# Side-chain changes in an antibody Fv directed at a Salvia PYRICULARIA ORYZAE RESISTANCE 21-like protein

The target is protein PYRICULARIA ORYZAE RESISTANCE 21-like, from Salvia subgen. Calosphace.

Target sequence, possibly a single domain: MATENLSIMTLNVDLQCPRCYNKLRKILCDIPQVRDRVYDMNKNQVMITVACCNPEKIRDKLCSKGRKVIKSIIM

Starting Fv, with heavy (HC) and light (LC) chains each numbered sequentially: VH: EVKLEESGGGLVQPGGSMKLSCVASGFNFKKSAMNWVRQSPEKGLDWVAEIEPGSDGGVTHYAESVKGRFTISRDDSKNSVYLQMNNLRPEDTGIYYCTPGKSVFAYWGQGTLVTVSA VL: DVVMTQTPLSLPVSLGDQASISCRSSQSLEDPIALLFLHWFLQKPGQSPKLLIYKLSKLYSGVPERFSGSGSGTDFTLKISRVEAEDLGVYFCSQFVEDSPTFGGGTKLEIK

Here is the predicted structure of the unmutated complex.
């Protein structure tokens, strides 16, 4: 029984940059629909799982809040 | 080989001004964040300022103790980073190092001594 | 503000001893990624600081295997399995909390 819609987004971020990482962490903490995070330090990518009926609204929020930190989002 | 050469230190009275320079070579300076870190017997190592890579717009960051008094700048054509210090206080006394990096500070110059004393 | 507290301030040893130097953060580093911004430096007399251990536990190039780094949460440790004369000097930890690097106050490793 599916009780919520889950989407996967891959964020491109410079994870070698402590300021960039700390900003991303705070942004993701402020979005309750983000349920899981997997960091790839070698690829500078963060794969997040988003629980939302309209995941594009969450992507738009990430772009707005993180425009100086998040280089791109792949859905 | 990475080389960092700080200069411009000396004796200055409280309230005075001084400008430090650091000339760098042996790495991609334009793509590197640059920092000033100072050291004194009383306070140990104390991060002062960072300027982000010129390729990222050169954003500056300052320790709270120096905000409004110090200005970090860079000239990527000269592989140089600078620290303009105004309204100097005795607690600013120390050896000032420049070092590239965002947290892993693998290379340090020899430092330049700044003494703020009446 | 984040404070990095190092203990002891001075660590007298005999050559060949095991040494252990502690660094404690006033704020917890719960996040595994944040631990990768924890580093150790050695400053020998008359020299600039030199990177010794980076990203919590990785030895920098040329650093002997007798050095190791570990820790979690607020408590971080540098260990030397057998102290040699070239290891004497002042050890500093650092980390990056919030928007800036912070250094510990130092631990002087010296002969008894």

All structures and effects on binding described here are computed predictions rather than measurements.

## 1. HC 50, LC 37 and LC 98

The first variant changes HC glutamate 50 to tyrosine, LC phenylalanine 37 to glycine and LC glutamate 98 to aspartate. HC Glu50 forms a salt bridge with target Arg19, and LC Phe37 rests against target Pro18 and Tyr21. LC Glu98 pairs with target Lys26 and makes a backbone hydrogen bond to Asn22.

In the presence of these changes, predicted binding appears greatly diminished, and the starting design remains the current lead. No reliable pose emerges. Removing an acid and a ring together plausibly costs too much.

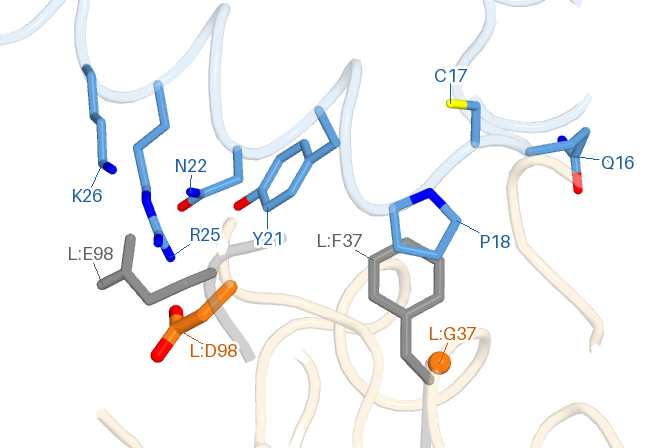
LC phenylalanine 37 to glycine and glutamate 98 to aspartate near target Pro18, Tyr21, Asn22 and Lys26, with old side chains gray, new ones orange and target residues blue. In every panel, a dashed line is a polar contact in that particular model; the text goes by what most predictions agree on, which may be fewer bonds.

## 2. LC 37

LC phenylalanine 37, which spans target Pro18 and Tyr21, changes to valine. When valine is put here, predicted affinity falls, so the current lead stands. LC Val37 still meets Pro18 but loses Tyr21, suggesting that a short side chain cannot cover both helix residues.

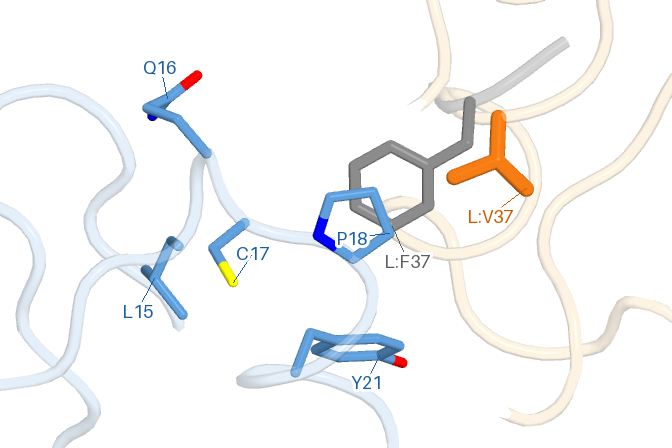
LC phenylalanine 37 to valine, beside target Pro18 and Tyr21.

## 3. LC 96

LC phenylalanine 96, lying against target Pro18 and Arg19, changes to glycine. The result is likely a far poorer binder than the current lead and is dropped. The complex has no dependable pose. Glycine probably leaves Pro18 uncovered and may also loosen CDR-L3.

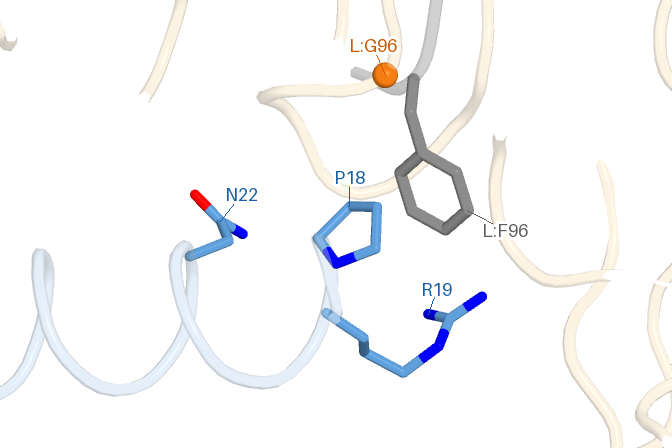
LC phenylalanine 96 to glycine, beside target Pro18, Arg19 and Asn22.

## 4. HC 103, LC 33 and LC 36

This variant changes HC serine 103 to aspartate, LC isoleucine 33 to leucine and LC leucine 36 to arginine. HC Ser103 touches target Pro18, LC Ile33 contacts target Tyr21, Tyr39 and Met41, and LC Leu36 also meets Met41.

The model indicates a weaker interface, and the variant is set aside. LC Leu33 loses Met41, while the other two positions keep their partners and LC Asp31 gains a salt bridge with target Arg25. Charges placed against nonpolar Pro18 and Met41 may be poorly accommodated.

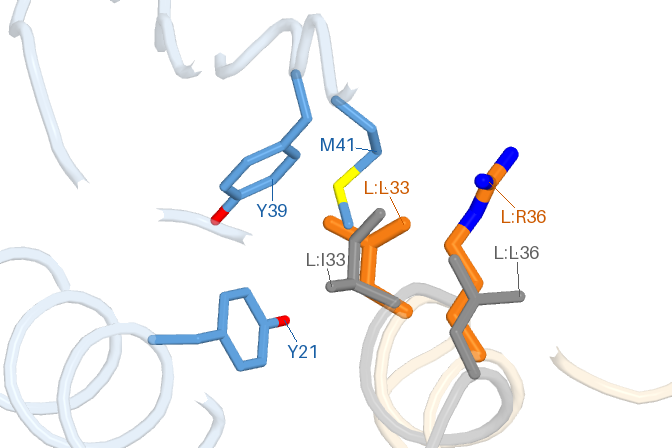
LC isoleucine 33 to leucine and leucine 36 to arginine, with target Tyr21, Tyr39 and Met41.

## 5. HC 103, LC 96 and LC 99

Here the changes are HC serine 103 to alanine, LC phenylalanine 96 to methionine and LC aspartate 99 to glutamine. The first two residues contact target Pro18, LC Phe96 also reaches Arg19, and LC Asp99 makes a backbone hydrogen bond to that arginine.

With these changes, predicted affinity falls, leaving the current lead in place. HC Ala103 keeps Pro18, but LC Met96 and LC Gln99 only graze the target, and LC Glu98 loses its bond to Asn22. New contacts elsewhere apparently cannot offset a looser CDR-L3.

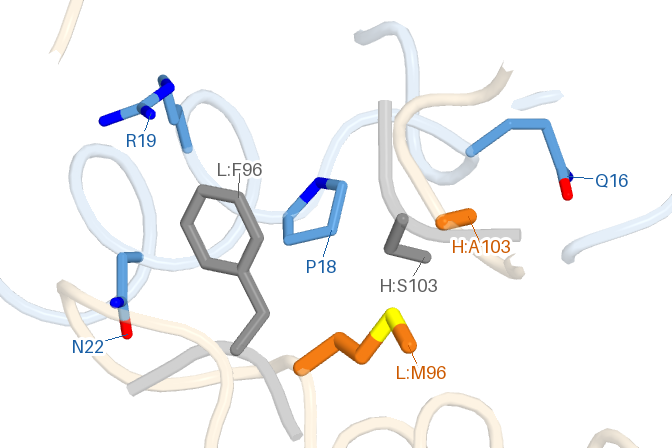
LC phenylalanine 96 to methionine and HC serine 103 to alanine, around target Pro18 and Arg19.

## 6. HC 102, LC 96 and LC 99

This variant changes HC lysine 102 to arginine, LC phenylalanine 96 to isoleucine and LC aspartate 99 to asparagine. HC Lys102 pairs with target Asp14 and touches Cys17. LC Phe96 covers target Pro18 and Arg19, and LC Asp99 bonds to the latter.

The combination is predicted to be unfavorable for binding and is not kept. HC Arg102 retains Cys17 without the salt bridge, LC Ile96 meets only Pro18, and LC Asn99 preserves the backbone bond. LC Glu98 again loses Asn22. These losses may add up despite the conservative chemistry.

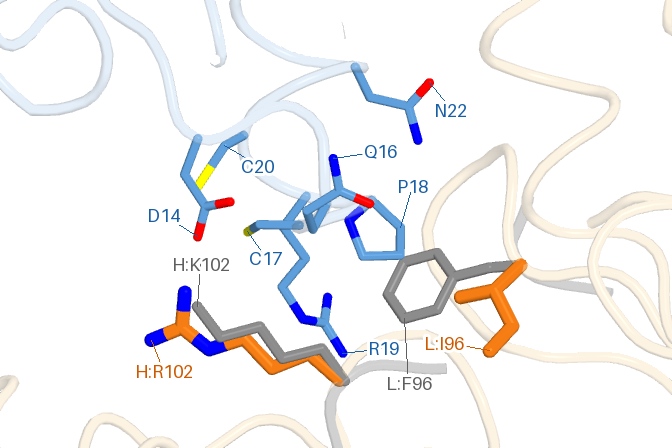
HC lysine 102 to arginine and LC phenylalanine 96 to isoleucine, near target Asp14, Cys17, Pro18 and Arg19.

## 7. HC 52, HC 103 and LC 34

The changes are HC glutamate 52 to serine, HC serine 103 to tyrosine and LC alanine 34 to tyrosine. Only HC Ser103 has a steady partner, target Pro18.

Modelled binding appears diminished, and the current lead stays. Yet HC Tyr103 keeps Pro18 and hydrogen bonds to target Arg19, while LC Tyr34 lies on Tyr21 and bonds to Asn22 and Arg25. HC Ser52 makes no steady contact. These added contacts do not explain the decline.

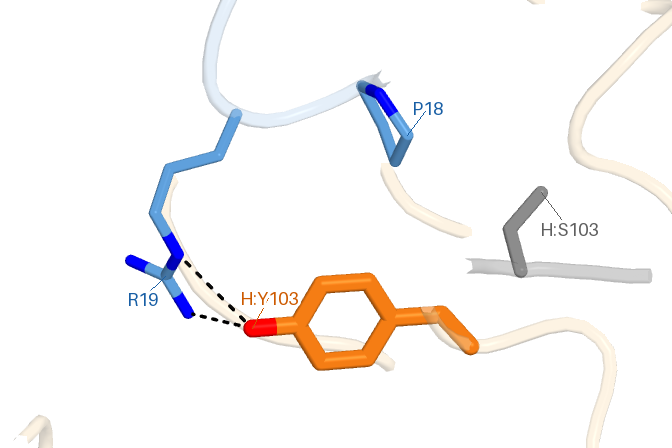
HC serine 103 to tyrosine, beside target Pro18 and Arg19.

## 8. HC 102, LC 37 and LC 96

This variant changes HC lysine 102 to tyrosine, LC phenylalanine 37 to tyrosine and LC phenylalanine 96 to proline. HC Lys102 engages target Asp14 and Cys17. Both phenylalanines contact target Pro18, with LC Phe37 extending to Tyr21 and LC Phe96 to Arg19.

When these changes are introduced, predicted affinity rises, and the variant becomes the current lead. HC Tyr102 trades the salt bridge for packing along target Gln16, Cys17 and Pro18. LC Tyr37 keeps its partners, adds Met41 and hydrogen bonds to the Leu15 backbone. LC Pro96 retains Pro18, and LC Asp99 now bonds to Asn22. Three rings around Pro18 and a new backbone anchor plausibly improve the fit, although their contributions cannot be separated.

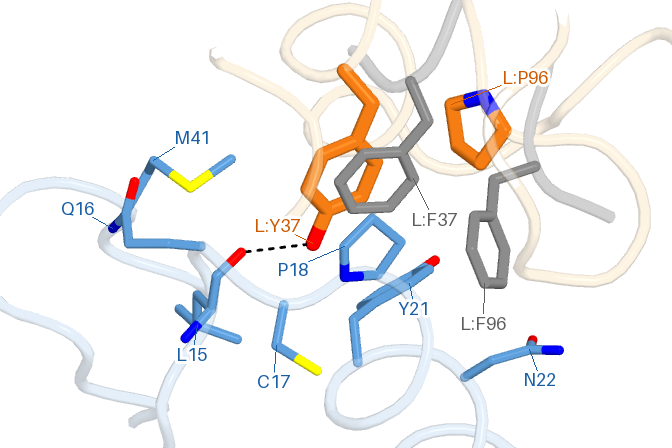
LC phenylalanine 37 to tyrosine and phenylalanine 96 to proline, with target Leu15, Pro18, Tyr21 and Met41.

## 9. HC 102, LC 36 and LC 55

The next changes are HC tyrosine 102 to phenylalanine, LC leucine 36 to alanine and LC lysine 55 to glutamine. HC Tyr102 lines target Gln16 through Pro18. Both LC residues touch target Met41, and LC Lys55 hydrogen bonds to Gln16.

This is likely a much poorer binder than the current lead, which is retained. HC Phe102 has no steady contact and LC Gln55 only brushes its partners, though LC Ala36 still meets Met41. The missing hydroxyl may help seat the ring, but it is not tested alone.

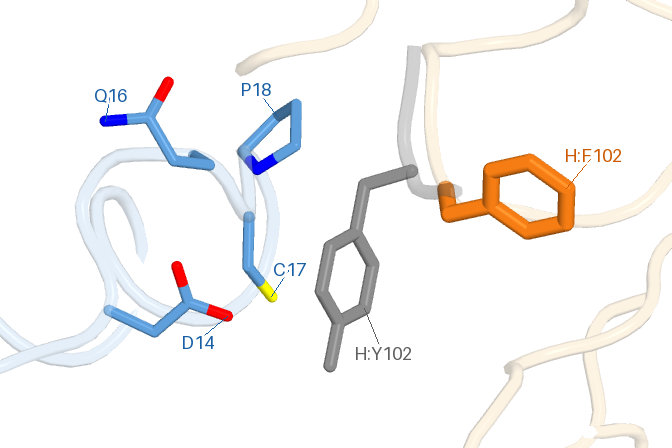
HC tyrosine 102 to phenylalanine, near target Asp14, Gln16, Cys17 and Pro18.

## 10. HC 50, LC 33 and LC 36

This variant changes HC glutamate 50 to aspartate, LC isoleucine 33 to phenylalanine and LC leucine 36 to phenylalanine. HC Glu50 pairs with target Arg19. LC Ile33 sits among target Leu15, Tyr21, Tyr39 and Met41, the last shared with LC Leu36.

The model indicates a greatly weakened interface with no trustworthy pose, and the changes are discarded. Aspartate may be too short for the salt bridge, and two rings may crowd Met41.

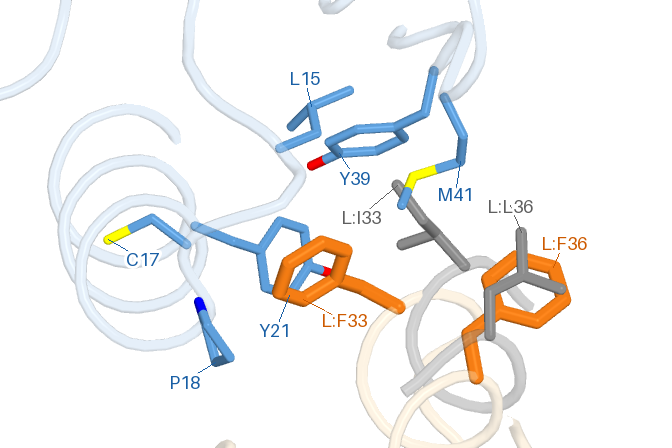
LC isoleucine 33 and leucine 36 to phenylalanine, near target Leu15, Tyr21, Tyr39 and Met41.

## 11. HC 106, LC 37 and LC 98

The changes are HC alanine 106 to glutamate, LC tyrosine 37 to phenylalanine and LC glutamate 98 to glycine. Only LC Tyr37 steadily engages the target, through the Leu15 backbone, Pro18, Tyr21 and Met41.

With these changes, predicted affinity falls sharply, so the current lead holds. The pose is uncertain. Phenylalanine cannot make the Leu15 bond, and the other changes could disturb their loops.

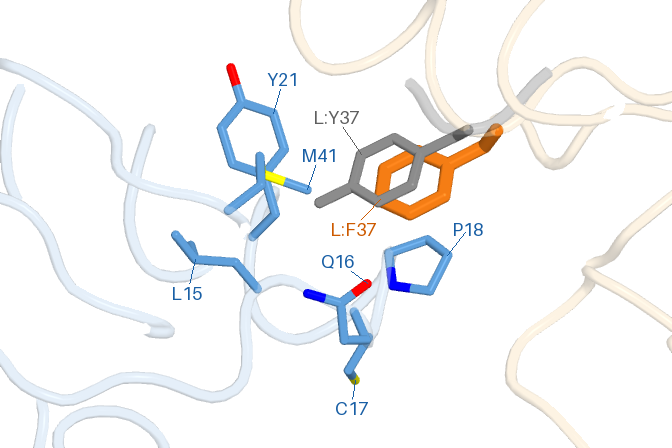
LC tyrosine 37 to phenylalanine, with target Leu15, Pro18, Tyr21 and Met41.

## 12. HC 50, LC 37 and LC 55

This variant changes HC glutamate 50 to aspartate, LC tyrosine 37 to threonine and LC lysine 55 to asparagine. These residues make polar contacts with target Arg19, Leu15 and Gln16, respectively.

The set is predicted to be strongly unfavorable for binding and is not adopted. No convincing pose forms, perhaps because every replacement is shorter and may fail to reach its partner.

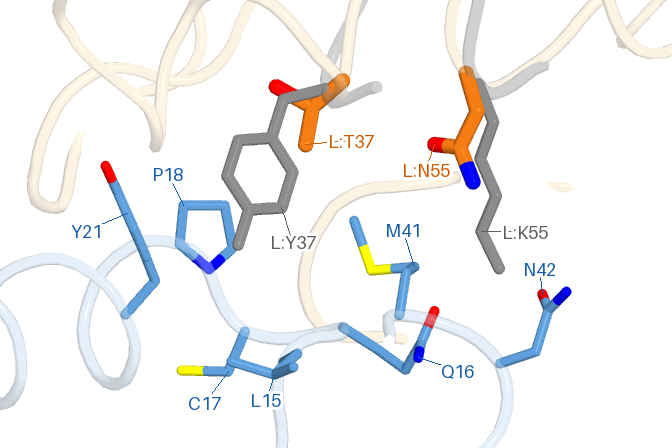
LC tyrosine 37 to threonine and lysine 55 to asparagine, overlaid on the current lead's pose near target Leu15, Gln16 and Met41.

## 13. HC 102, LC 31 and LC 33

Here the changes are HC tyrosine 102 to methionine, LC aspartate 31 to tryptophan and LC isoleucine 33 to tyrosine. HC Tyr102 covers target Gln16 through Pro18, LC Asp31 hydrogen bonds to target Tyr21, and LC Ile33 packs between Leu15, Tyr21, Tyr39 and Met41.

Predicted binding appears greatly diminished, and the current lead is unchanged. Without a reliable pose, crowding of Tyr21 by two large rings is only a possible explanation.

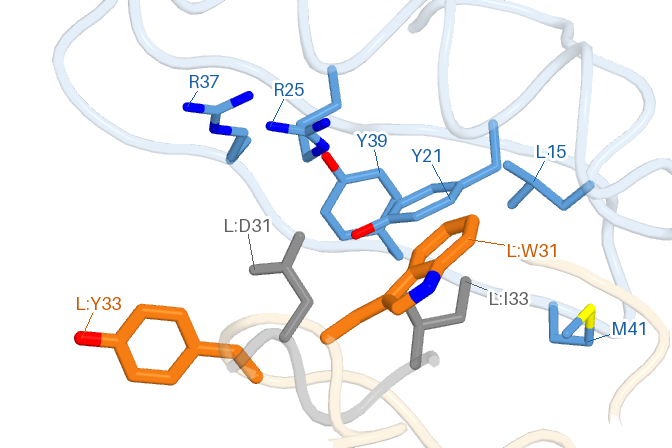
LC isoleucine 33 to tyrosine and aspartate 31 to tryptophan, overlaid on the current lead's pose near target Tyr21, Tyr39 and Met41.

## 14. HC 102, HC 103 and LC 55

This variant changes HC tyrosine 102 to aspartate, HC serine 103 to phenylalanine and LC lysine 55 to glutamine. HC Tyr102 lies along target Gln16 through Pro18, HC Ser103 grazes Pro18, and LC Lys55 engages target Gln16 and Met41.

When these are introduced, predicted affinity drops steeply, and the variant is abandoned. HC Asp102 keeps Cys17 and pairs with target Arg19, but sits near the like-charged Asp14. HC Phe103 finds no steady partner and LC Gln55 makes only marginal contact. Repulsion and lost packing probably outweigh the new pairing.

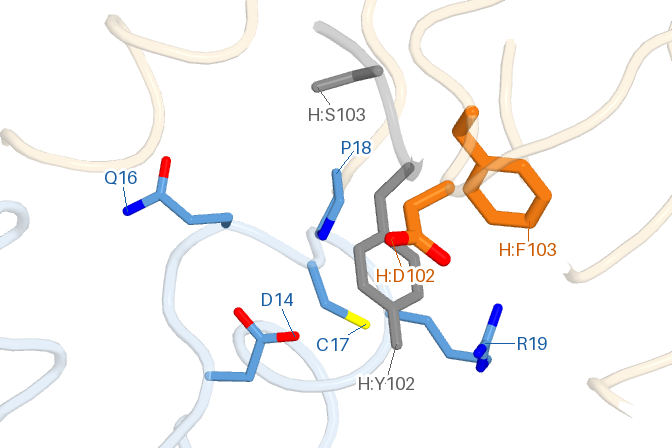
HC tyrosine 102 to aspartate and serine 103 to phenylalanine, near target Asp14, Cys17, Pro18 and Arg19.

## 15. LC 38

LC leucine 38, which has no steady target contact, changes to phenylalanine. The result is likely a better binder and becomes the current lead. LC Phe38 has no steady partner on the target either, so contacts do not explain the gain. It may support the neighboring LC Tyr37 from within the antibody.

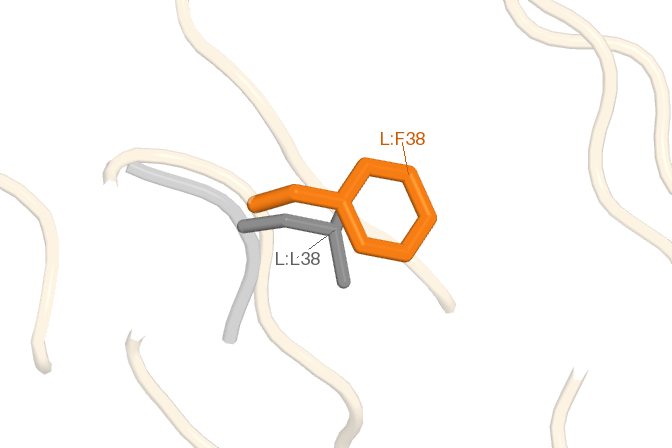
LC leucine 38 to phenylalanine, with no target residue close enough to be drawn.

## 16. HC 52, HC 104 and LC 37

The changes are HC glutamate 52 to threonine, HC valine 104 to proline and LC tyrosine 37 to phenylalanine. HC Glu52 brushes target Arg19, HC Val104 has no steady partner, and LC Tyr37 engages target Leu15, Pro18, Tyr21 and Met41.

The model indicates a weaker interface, and the current lead remains. Neither new HC residue holds a contact. LC Phe37 keeps Pro18 and Tyr21 but loses Leu15 and Met41, while HC Tyr102 leaves Pro18 and LC Lys55 loses its partners. This fits a role for the LC Tyr37 hydroxyl, although proline could also reshape CDR-H3.

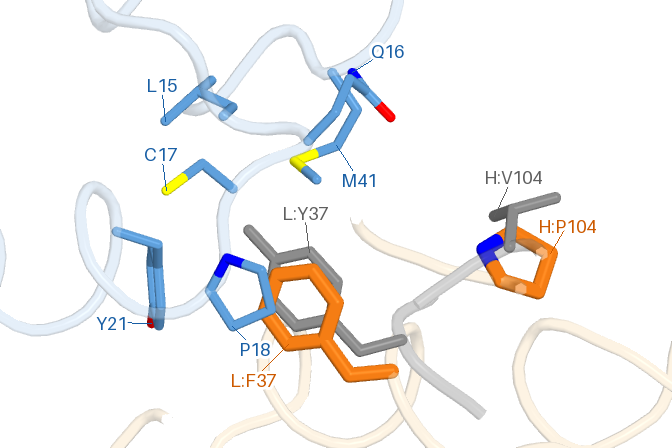
LC tyrosine 37 to phenylalanine and HC valine 104 to proline, with target Leu15, Pro18, Tyr21 and Met41.

## 17. LC 31, LC 37 and LC 58

This variant changes LC aspartate 31 to serine, tyrosine 37 to phenylalanine and lysine 58 to serine. LC Asp31 bonds to target Tyr21, LC Tyr37 bonds to the Leu15 backbone amid its packing contacts, and LC Lys58 grazes target Asn42.

With these changes, predicted affinity falls markedly, and none is carried forward. The pose is unresolved, possibly because two hydrogen bonds from CDR-L1 are compromised together.

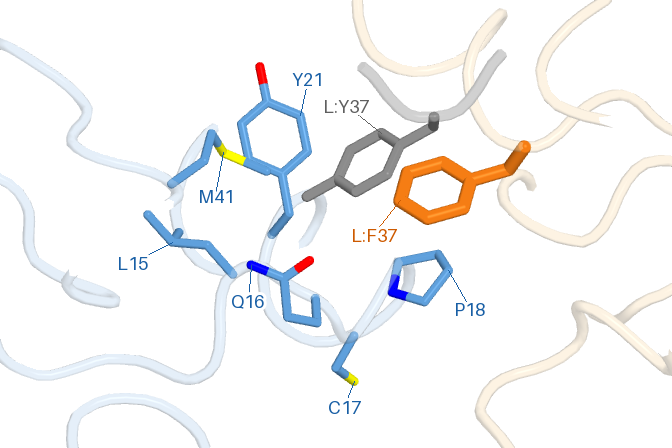
LC tyrosine 37 to phenylalanine, near target Leu15, Gln16, Pro18 and Tyr21.

## 18. HC 104, LC 29 and LC 34

The changes are HC valine 104 to alanine, LC leucine 29 to valine and LC alanine 34 to arginine. The first two have no steady contact, and LC Ala34 lightly touches target Tyr21.

The combination is predicted to be favorable for binding and becomes the current lead. LC Arg34 packs against Tyr21, and HC Tyr102 gains a hydrogen bond to target Asp14, although LC Lys55 loses Gln16 and Met41. Arginine suits an aromatic partner, but the two smaller residues, still without steady contacts, may contribute indirectly.

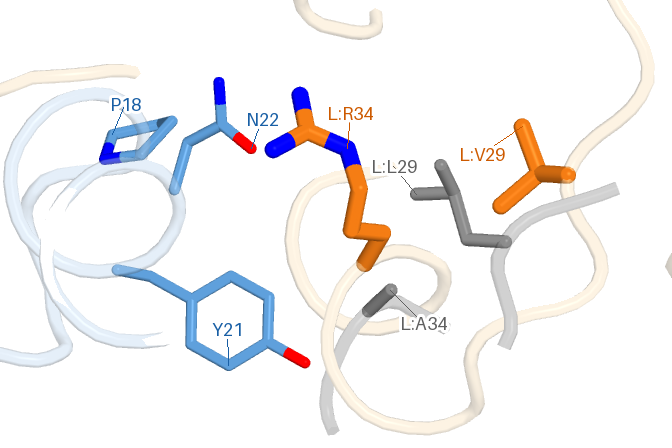
LC alanine 34 to arginine and leucine 29 to valine, near target Pro18, Tyr21 and Asn22.

## The resulting design and the target's preferences

The best design combines variants 8, 15 and 18. It has a confidently modelled interface and is predicted to bind far better than the starting Fv.

Final sequence: VH: EVKLEESGGGLVQPGGSMKLSCVASGFNFKKSAMNWVRQSPEKGLDWVAEIEPGSDGGVTHYAESVKGRFTISRDDSKNSVYLQMNNLRPEDTGIYYCTPGYSAFAYWGQGTLVTVSA VL: DVVMTQTPLSLPVSLGDQASISCRSSQSVEDPIRLLYFHWFLQKPGQSPKLLIYKLSKLYSGVPERFSGSGSGTDFTLKISRVEAEDLGVYFCSQPVEDSPTFGGGTKLEIK

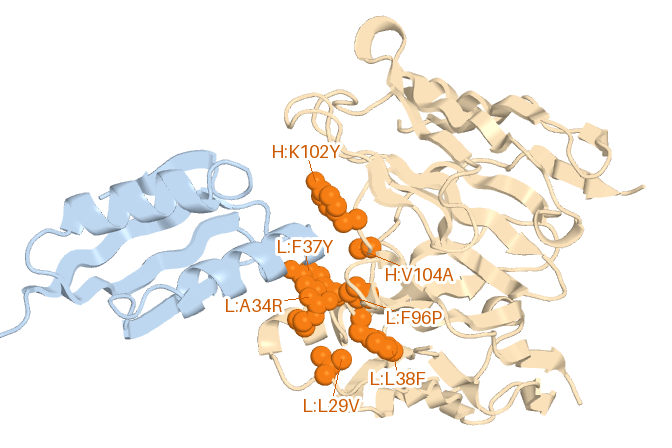
The whole final complex, with the target pale blue, the binder pale orange and side chains that differ from the start as orange spheres.

The predictions favor rings around target Pro18, supplied by HC Tyr102, LC Tyr37 and LC Pro96. The two tyrosines also hydrogen bond to target Asp14 and the Leu15 backbone, respectively. Target Tyr21 takes a hydrogen bond from LC Asp31 and packing from LC Ile33 and LC Arg34, while LC Leu36 covers target Met41. Phenylalanine is favored at LC 38, outside the contact surface.

Acids meet the target's basic residues, with HC Glu50 pairing with Arg19 and HC Asp56 with Lys71. HC His61, LC Asp99 and LC Ser100 further surround Arg19, and LC Asp99 bonds to target Asn22.

The clearest things to avoid, each tested alone in the starting design, are valine at LC 37 and glycine at LC 96. Combined changes also argue against replacing HC Glu50, removing either tyrosine hydroxyl, placing an acid at HC 102 near target Asp14, or putting an aromatic ring at LC 33.